User: What is the target, and where does the binder sit?

Expert: It is a DUF7668 domain-containing protein from Flammeovirga sp. SJP92, possibly just one domain of it. The binder, a nanobody, covers a helical face, the N-terminal stretch and a nearby loop.

User: Here is the target: MLMIKEVNTHNLKVVVLHIINTLSQLKFKELLDNLEYDEYYNWTPELLENVISNYGFPEESLGEYRISSISDYNEKIISDNIIDHEDGTYSLDFEVPLNGEMSDLTISIEIRKSDNSYKIVLGNIRVM

And the starting nanobody: EVQLVESGGGLVQAGGSLRLSCVASGIISDSTLMAWYRQPPGNERDWVATIHNSTTNYADSVKGRFTVSRDNAKNTLYLQMNSLEPEDTATYYCWDLYDQIWGQGTLVTVSS

Co-folded model of the target and the binder:
Amino acid sequence: MLMIKEVNTHNLKVVVLHIINTLSQLKFKELLDNLEYDEYYNWTPELLENVISNYGFPEESLGEYRISSISDYNEKIISDNIIDHEDGTYSLDFEVPLNGEMSDLTISIEIRKSDNSYKIVLGNIRVM
Amino acid sequence: EVQLVESGGGLVQAGGSLRLSCVASGIISDSTLMAWYRQPPGNERDWVATIHNSTTNYADSVKGRFTVSRDNAKNTLYLQMNSLEPEDTATYYCWDLYDQIWGQGTLVTVSS
């Protein structure tokens, strides 16, 4: 489980950097073991790798796309794309770099209030 | 409230090593995402590393040279810096996502 105290641009940038770089290391199992995810998508380490490598489409064989590491993320993009659902839930969609270039492959996270903190929940991975 | 205090900075020659410490005033946990940042002279703060549970991530400029770790019994986050380069000269800050206040940081100067 990954927890943050406040929903703000800086905290979410750190979360985004951590998720992108964990995936760039091919640590799919570690991500799913340490991050809550929406059960609707039935994520497994194998499905996560398959969807990413095939540019958002589940296929039988692995594709050639890999998430690249990143050292910064534009805070204005984060602040512009935070959605407050007005029920203690926020969402953020962020694009990820593939094979050394930023792409339109997009990861969705949900940020859900939990006691005096917020938990990060992995949602969908798709092309917009 | 958790308060973070950085220490261990100093002057070191290129190729040298240094270990930074970040002591928390409260209990830190594996569920807390923690980060190291640095601010080179005259520049903005740059992300260096994150740690959550045992998962660590590093900026490309420090991969293979820096190692982040934590000792929960001492409420302390560490940054082991090896093979230091003059470009690593900066004030180093730690951050947990509960604290919104930057401390004074710890200055690392790497001479050529």

Expert: Numbering runs sequentially along each chain, without an antibody scheme. All structures and outcomes here are computed predictions, and real binding may differ.

User: What does S31M+N53D+N57G do to the nanobody?

Expert: It underperforms the start badly in silico, with no reliable pose. In CDR2, Asn57 originally hydrogen-bonds to the target's His18, Thr22 and Gln25, which glycine has no side chain to do. Binder residues Ser31 and Asn53 also had hydrogen bonds, to Met3 and Asn34, so the blame cannot be assigned.

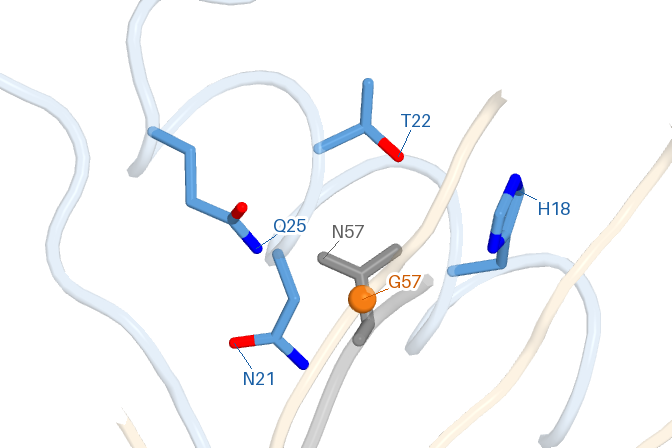
N57G beside His18, Asn21, Thr22 and Gln25, with the old side chain gray, the new residue orange and the target blue. Throughout, dashed lines are the polar contacts of just the one model drawn; the text counts only contacts that most of the models share.

User: And L33F?

Expert: This also underperforms heavily, and its placement is uncertain. Leu33 in CDR1 nestles against the target's Leu2, Val14, Val15 and His18; a rigid ring may fit that hydrophobic patch poorly.

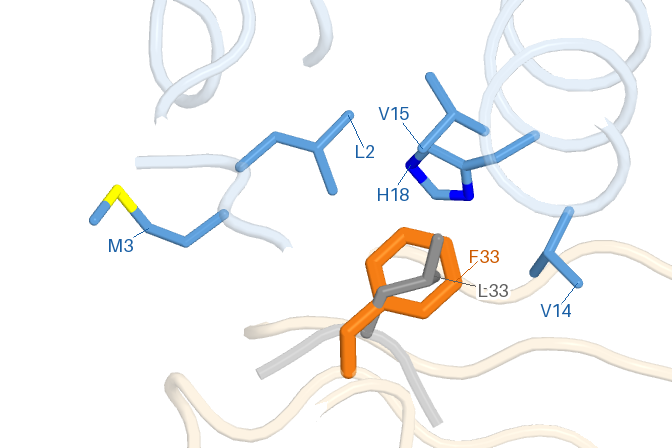
L33F among the target's Leu2, Val14, Val15 and His18.

User: What about N57H?

Expert: The variant underperforms by a wide margin. No trustworthy pose emerges, so the hydrogen bonds of the binder's Asn57 may be hard to replace in this background.

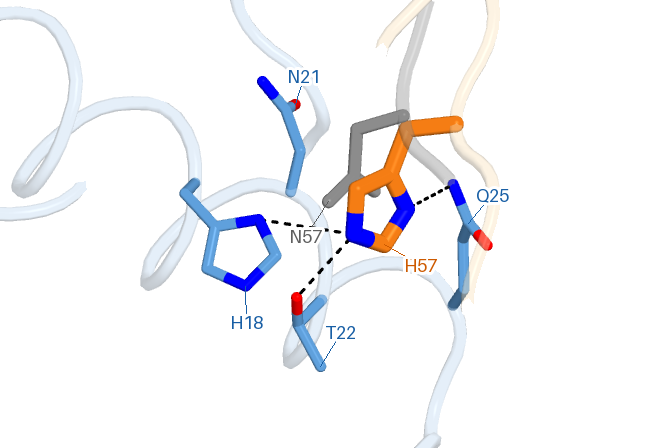
N57H near the target's His18, Asn21, Thr22 and Gln25.

User: How does A59V fare?

Expert: It outperforms the start in silico and becomes the best design so far. Alanine at this CDR2 position only grazes the target's Ser71, while valine rests against it. The extra reach may outweigh the hydrogen bonds lost from binder Asp60 to Ser71 and Lys63 to Ser69.

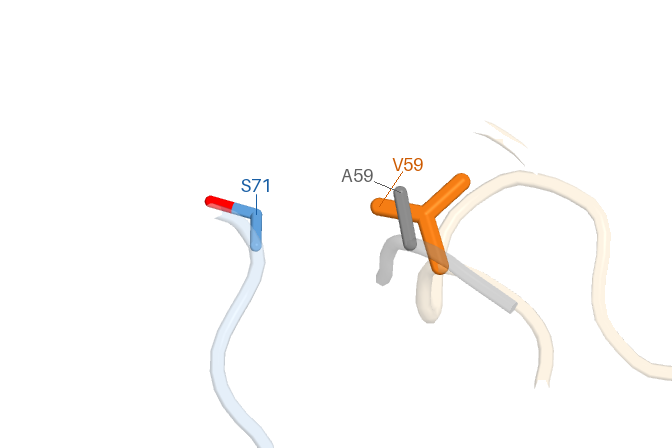
A59V next to the target's Ser71.

User: With Val59 kept, what about L33F+N57H?

Expert: The pair greatly underperforms the best design so far and has no dependable pose. Each change has already failed alone, and combining them on Val59 brings no rescue.

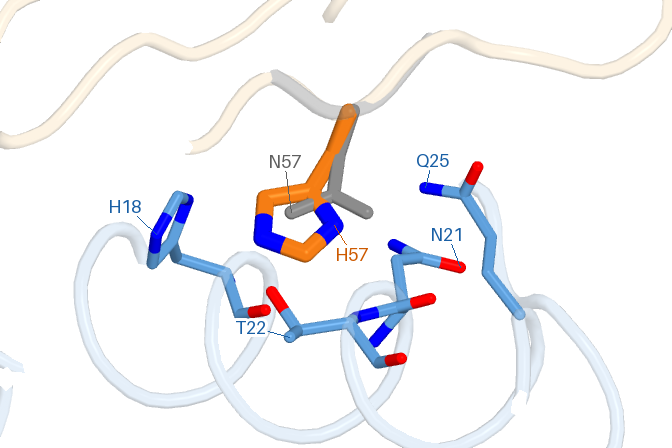
N57H laid onto the earlier pose, by the target's His18, Asn21, Thr22 and Gln25.

User: And L33M+N57S?

Expert: Again the variant underperforms severely, with its position unresolved. Methionine is hydrophobic but lacks leucine's branching, and serine is shorter than asparagine. Either could loosen the hold around the target's His18.

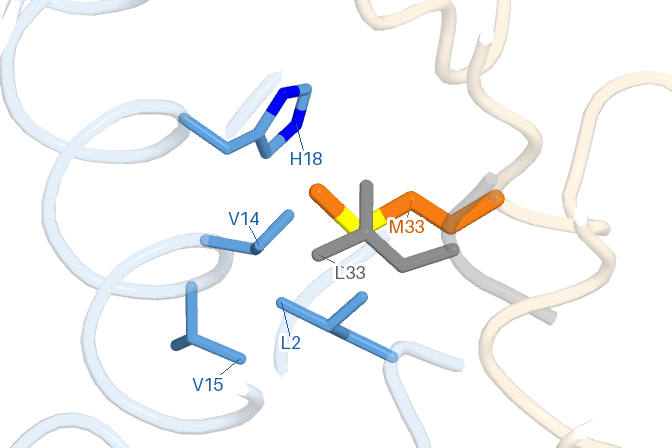
L33M among the target's Leu2, Val14, Val15 and His18.

User: What happens with S31F+T56Y+V59D?

Expert: It underperforms, though less drastically. The binder's Phe31 and Tyr56 keep backbone hydrogen bonds to Met3 and Gln25, gaining nothing evident from their rings. Asp59 trades packing on the target's Ser71 for a hydrogen bond, and binder Leu33 loses Leu2 and Val15. The cause is not isolated.

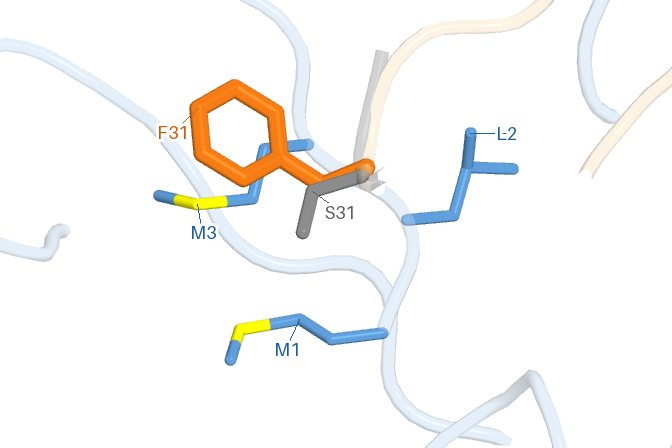
S31F beside the target's Met1, Leu2 and Met3.

User: How about L33I+N57L+L97V?

Expert: In silico it underperforms sharply, yielding no credible pose. Leucine at 57 cannot make side-chain hydrogen bonds, isoleucine reshapes position 33, and valine shortens CDR3's Leu97, which lay against the target's Ile4, Asn11 and Val14. Any of these could matter.

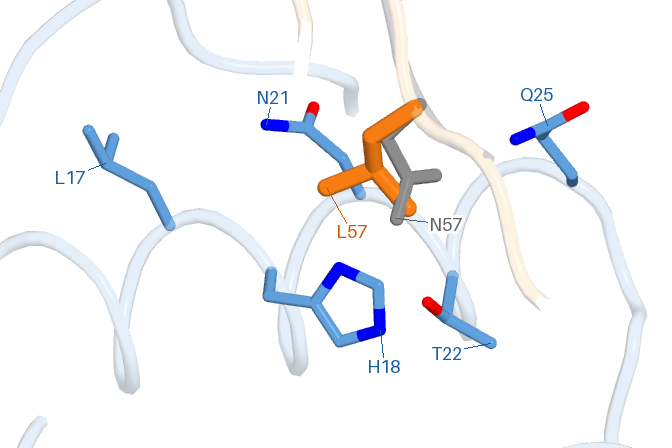
N57L laid onto the earlier pose, near the target's His18, Asn21, Thr22 and Gln25.

User: What comes of N53R+N57H+Q100D?

Expert: This outperforms the Val59 design, and all three changes carry forward. Arg53 preserves the hydrogen bond to the target's Asn34. His57 lies along the helix from His18 to Gln25, hydrogen-bonding to Thr22 and Gln25. In CDR3, Asp100 keeps the bond to the target's Asn8 and adds contact with Asn11, despite the like charge of Glu6 nearby. Since N57H failed earlier, its effect apparently depends on the accompanying changes.

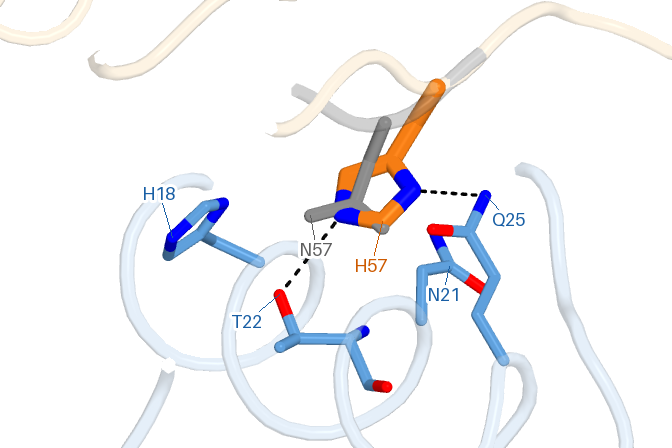
N57H against the target's His18, Asn21, Thr22 and Gln25.

User: From there, Y98R+D100Y?

Expert: It underperforms by a long way. The binder's Tyr98 covered Met3, Ile4, Lys5 and Ser117 and made a backbone hydrogen bond with Lys5. Arginine retains only contact with Lys5, positive against positive. Tyr100 touches the target's Asn8 but loses the hydrogen bond.

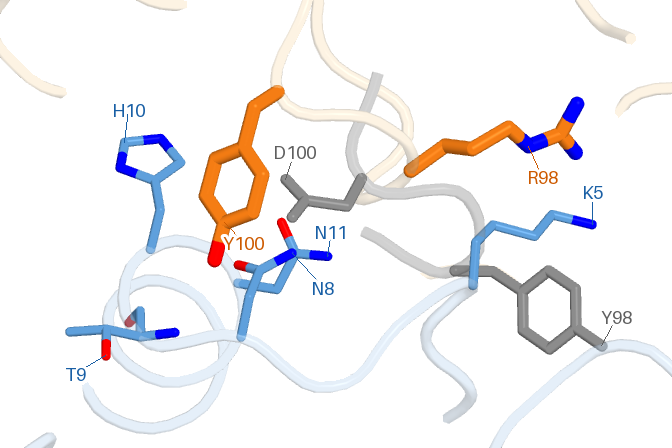
Y98R+D100Y near the target's Lys5, Asn8 and Asn11, with the old binder laid onto the new pose.

User: And S31P+L33Q+T55N?

Expert: The set underperforms greatly and cannot be placed with confidence. Proline constrains CDR1, glutamine brings a polar group to the patch by the target's Val14, and asparagine replaces a threonine resting on His18 and Thr22. Their effects cannot be separated.

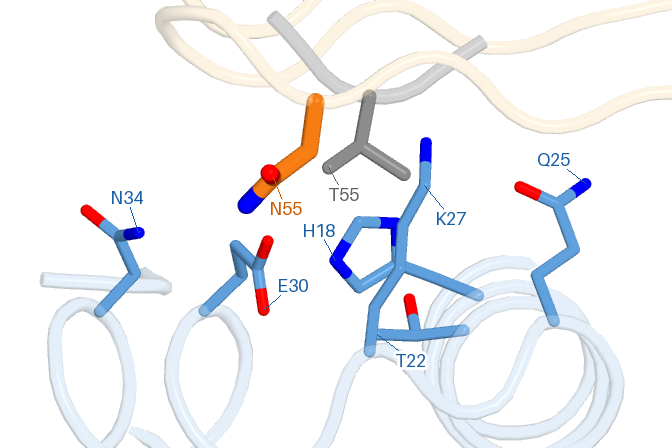
T55N near the target's His18, Thr22, Gln25 and Glu30.

User: What does L33F do in this newer background?

Expert: It still underperforms heavily. The ring keeps the target's Val14 and His18 and reaches Leu2, while binder Ser54 and Thr55 gain hydrogen bonds to Glu30. These contacts do not explain the drop.

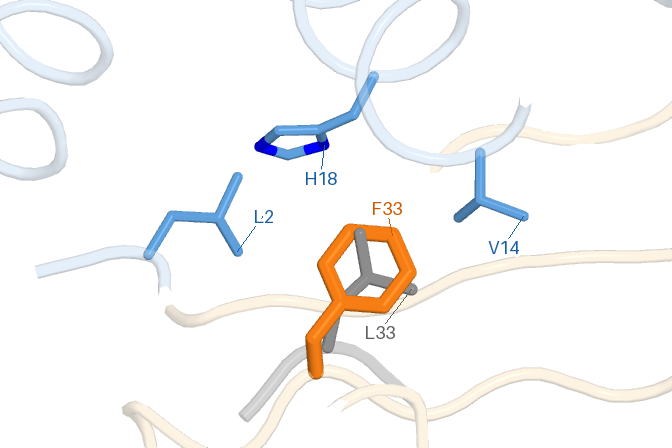
L33F beside the target's Leu2, Val14 and His18.

User: And D100Y alone?

Expert: By itself it underperforms severely, leaving no reliable pose. Removing the charge near the target's Glu6 is no net help; a small hydrogen-bond acceptor may suit Asn8 better than a bulky ring.

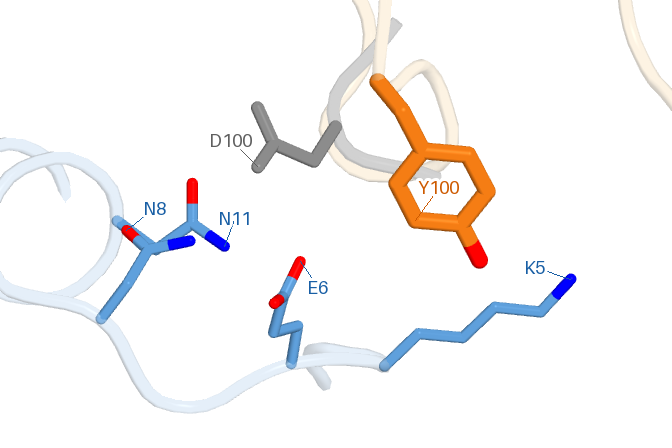
D100Y laid onto the earlier pose, near the target's Lys5, Glu6, Asn8 and Asn11.

User: How does Y98V+D100G compare?

Expert: It too underperforms by a large margin. Valine reaches only the target's Lys5, and glycine merely brushes Glu6 and Asn8. CDR3 probably loses too much of its hold on the N-terminal stretch.

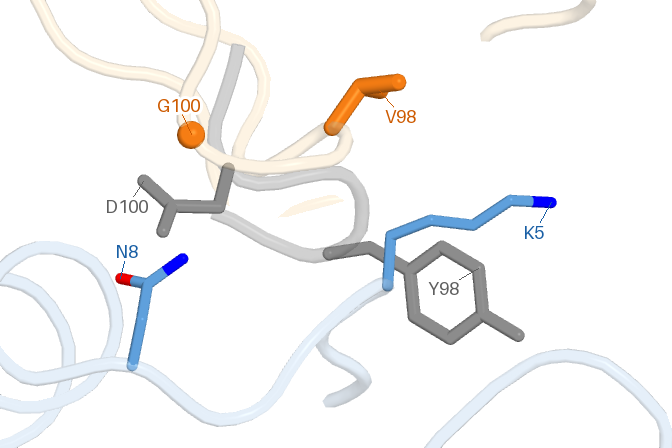
Y98V+D100G by the target's Lys5 and Asn8, with the old binder laid onto the new pose.

User: What about T56A+H57N+D100N?

Expert: The variant underperforms badly in silico. Asn57 recovers its original hydrogen bonds, but Ala56 loses the backbone bond to the target's Gln25, and Asn100 loses the bond to Asn8. The salt bridge from binder Asp99 to Lys5 also disappears. Restoring asparagine at 57 seems unable to offset these losses.

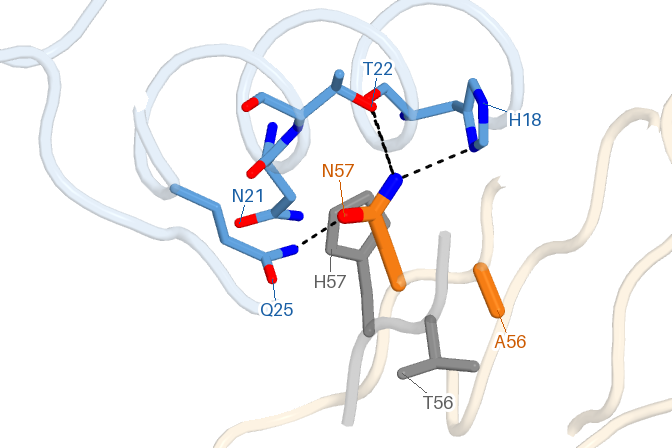
H57N+T56A along the target's His18, Asn21, Thr22 and Gln25.

User: And H52F+V59Y?

Expert: Together they outperform the best design so far and are both kept. Phe52 in CDR2 meets the target's Leu2, His18 and Asn34 as histidine did, but is more hydrophobic. Tyr59 restores packing on Ser71, from which valine had drifted. Either could be responsible, and the gain comes despite binder His57 losing its hydrogen bond to Gln25.

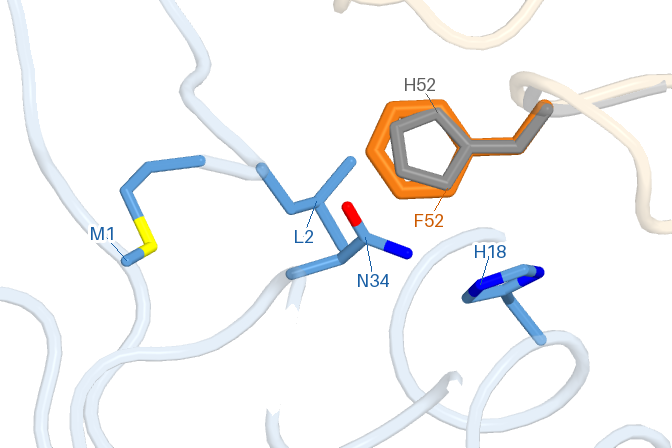
H52F among the target's Met1, Leu2, His18 and Asn34.

User: What does S31L+H57T+W95Q do?

Expert: It underperforms that design greatly. Leu31 hardly reaches the target's Met1, and Thr57 gives up His18 and the hydrogen bond to Thr22's backbone. In CDR3, Trp95 lay against the target's His10 and Val14, whereas glutamine only hydrogen-bonds to His10. Losing both rings may leave the helix poorly covered.

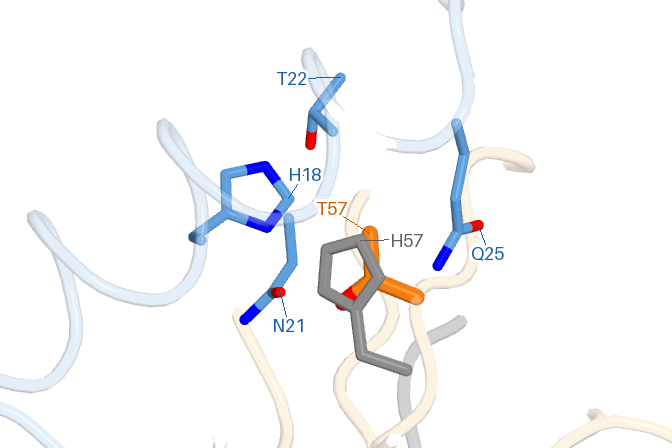
H57T beside the target's His18, Asn21, Thr22 and Gln25.

User: And S31T+F52Y+Y59F?

Expert: It performs about the same in silico and is not kept. Thr31 settles against the target's Met1, Tyr52 adds hydrogen bonds to the backbone of Met1, Leu2 and Asn34, and Phe59 still rests on Ser71. The rings may matter more than their hydroxyls.

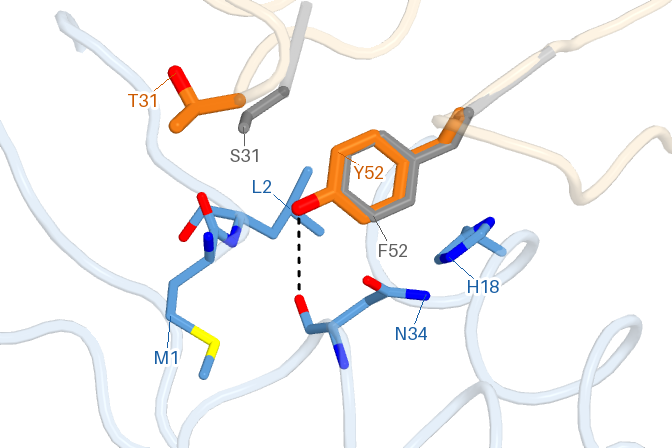
F52Y+S31T near the target's Met1, Leu2, His18 and Asn34.

User: Which design is best overall?

Expert: The one carrying H52F+N53R+N57H+A59Y+Q100D, which far outperforms the start in silico and has a confidently predicted interface: EVQLVESGGGLVQAGGSLRLSCVASGIISDSTLMAWYRQPPGNERDWVATIFRSTTHYYDSVKGRFTVSRDNAKNTLYLQMNSLEPEDTATYYCWDLYDDIWGQGTLVTVSS

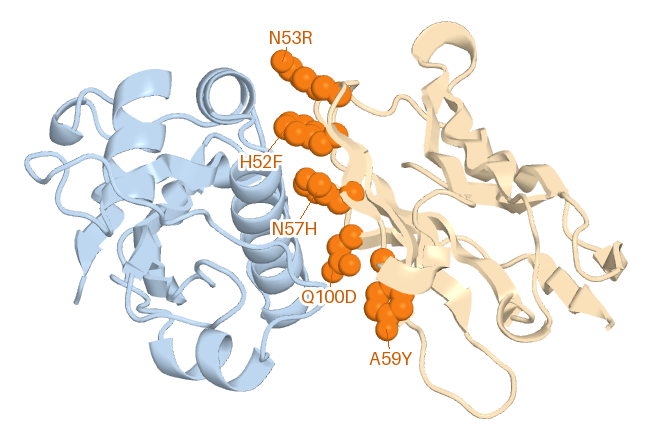
The final complex, with the target pale blue, the binder pale orange and side chains that differ from the start as orange spheres.

User: So what does this target want from a binder?

Expert: The predictions favor hydrophobic and aromatic cover along the helix: binder Leu33 on Val14 and His18, Trp95 on His10 and Val14, and Leu97 on Ile4, Asn11 and Val14. They also favor phenylalanine or tyrosine at 52, by the target's Leu2, His18 and Asn34, and at 59, on Ser71, though these were only changed together.

Polar contacts surround that core. Binder position 57 suits a side chain that hydrogen-bonds to Thr22: asparagine at first, histidine alongside Arg53 and Asp100. Arg53 bonds to the target's Asn34, and the backbone of binder Thr56 to Gln25. Along the target's N-terminal stretch, the favored binder residues are a broad Tyr98, Asp99 paired with Lys5, and Asp100 bonded to Asn8.

The clearest changes to avoid are phenylalanine at 33 and tyrosine at 100, each costly alone. On weaker evidence from combined changes, the predictions also disfavor other replacements for Leu33, small or aliphatic residues at 57, and arginine or valine at 98.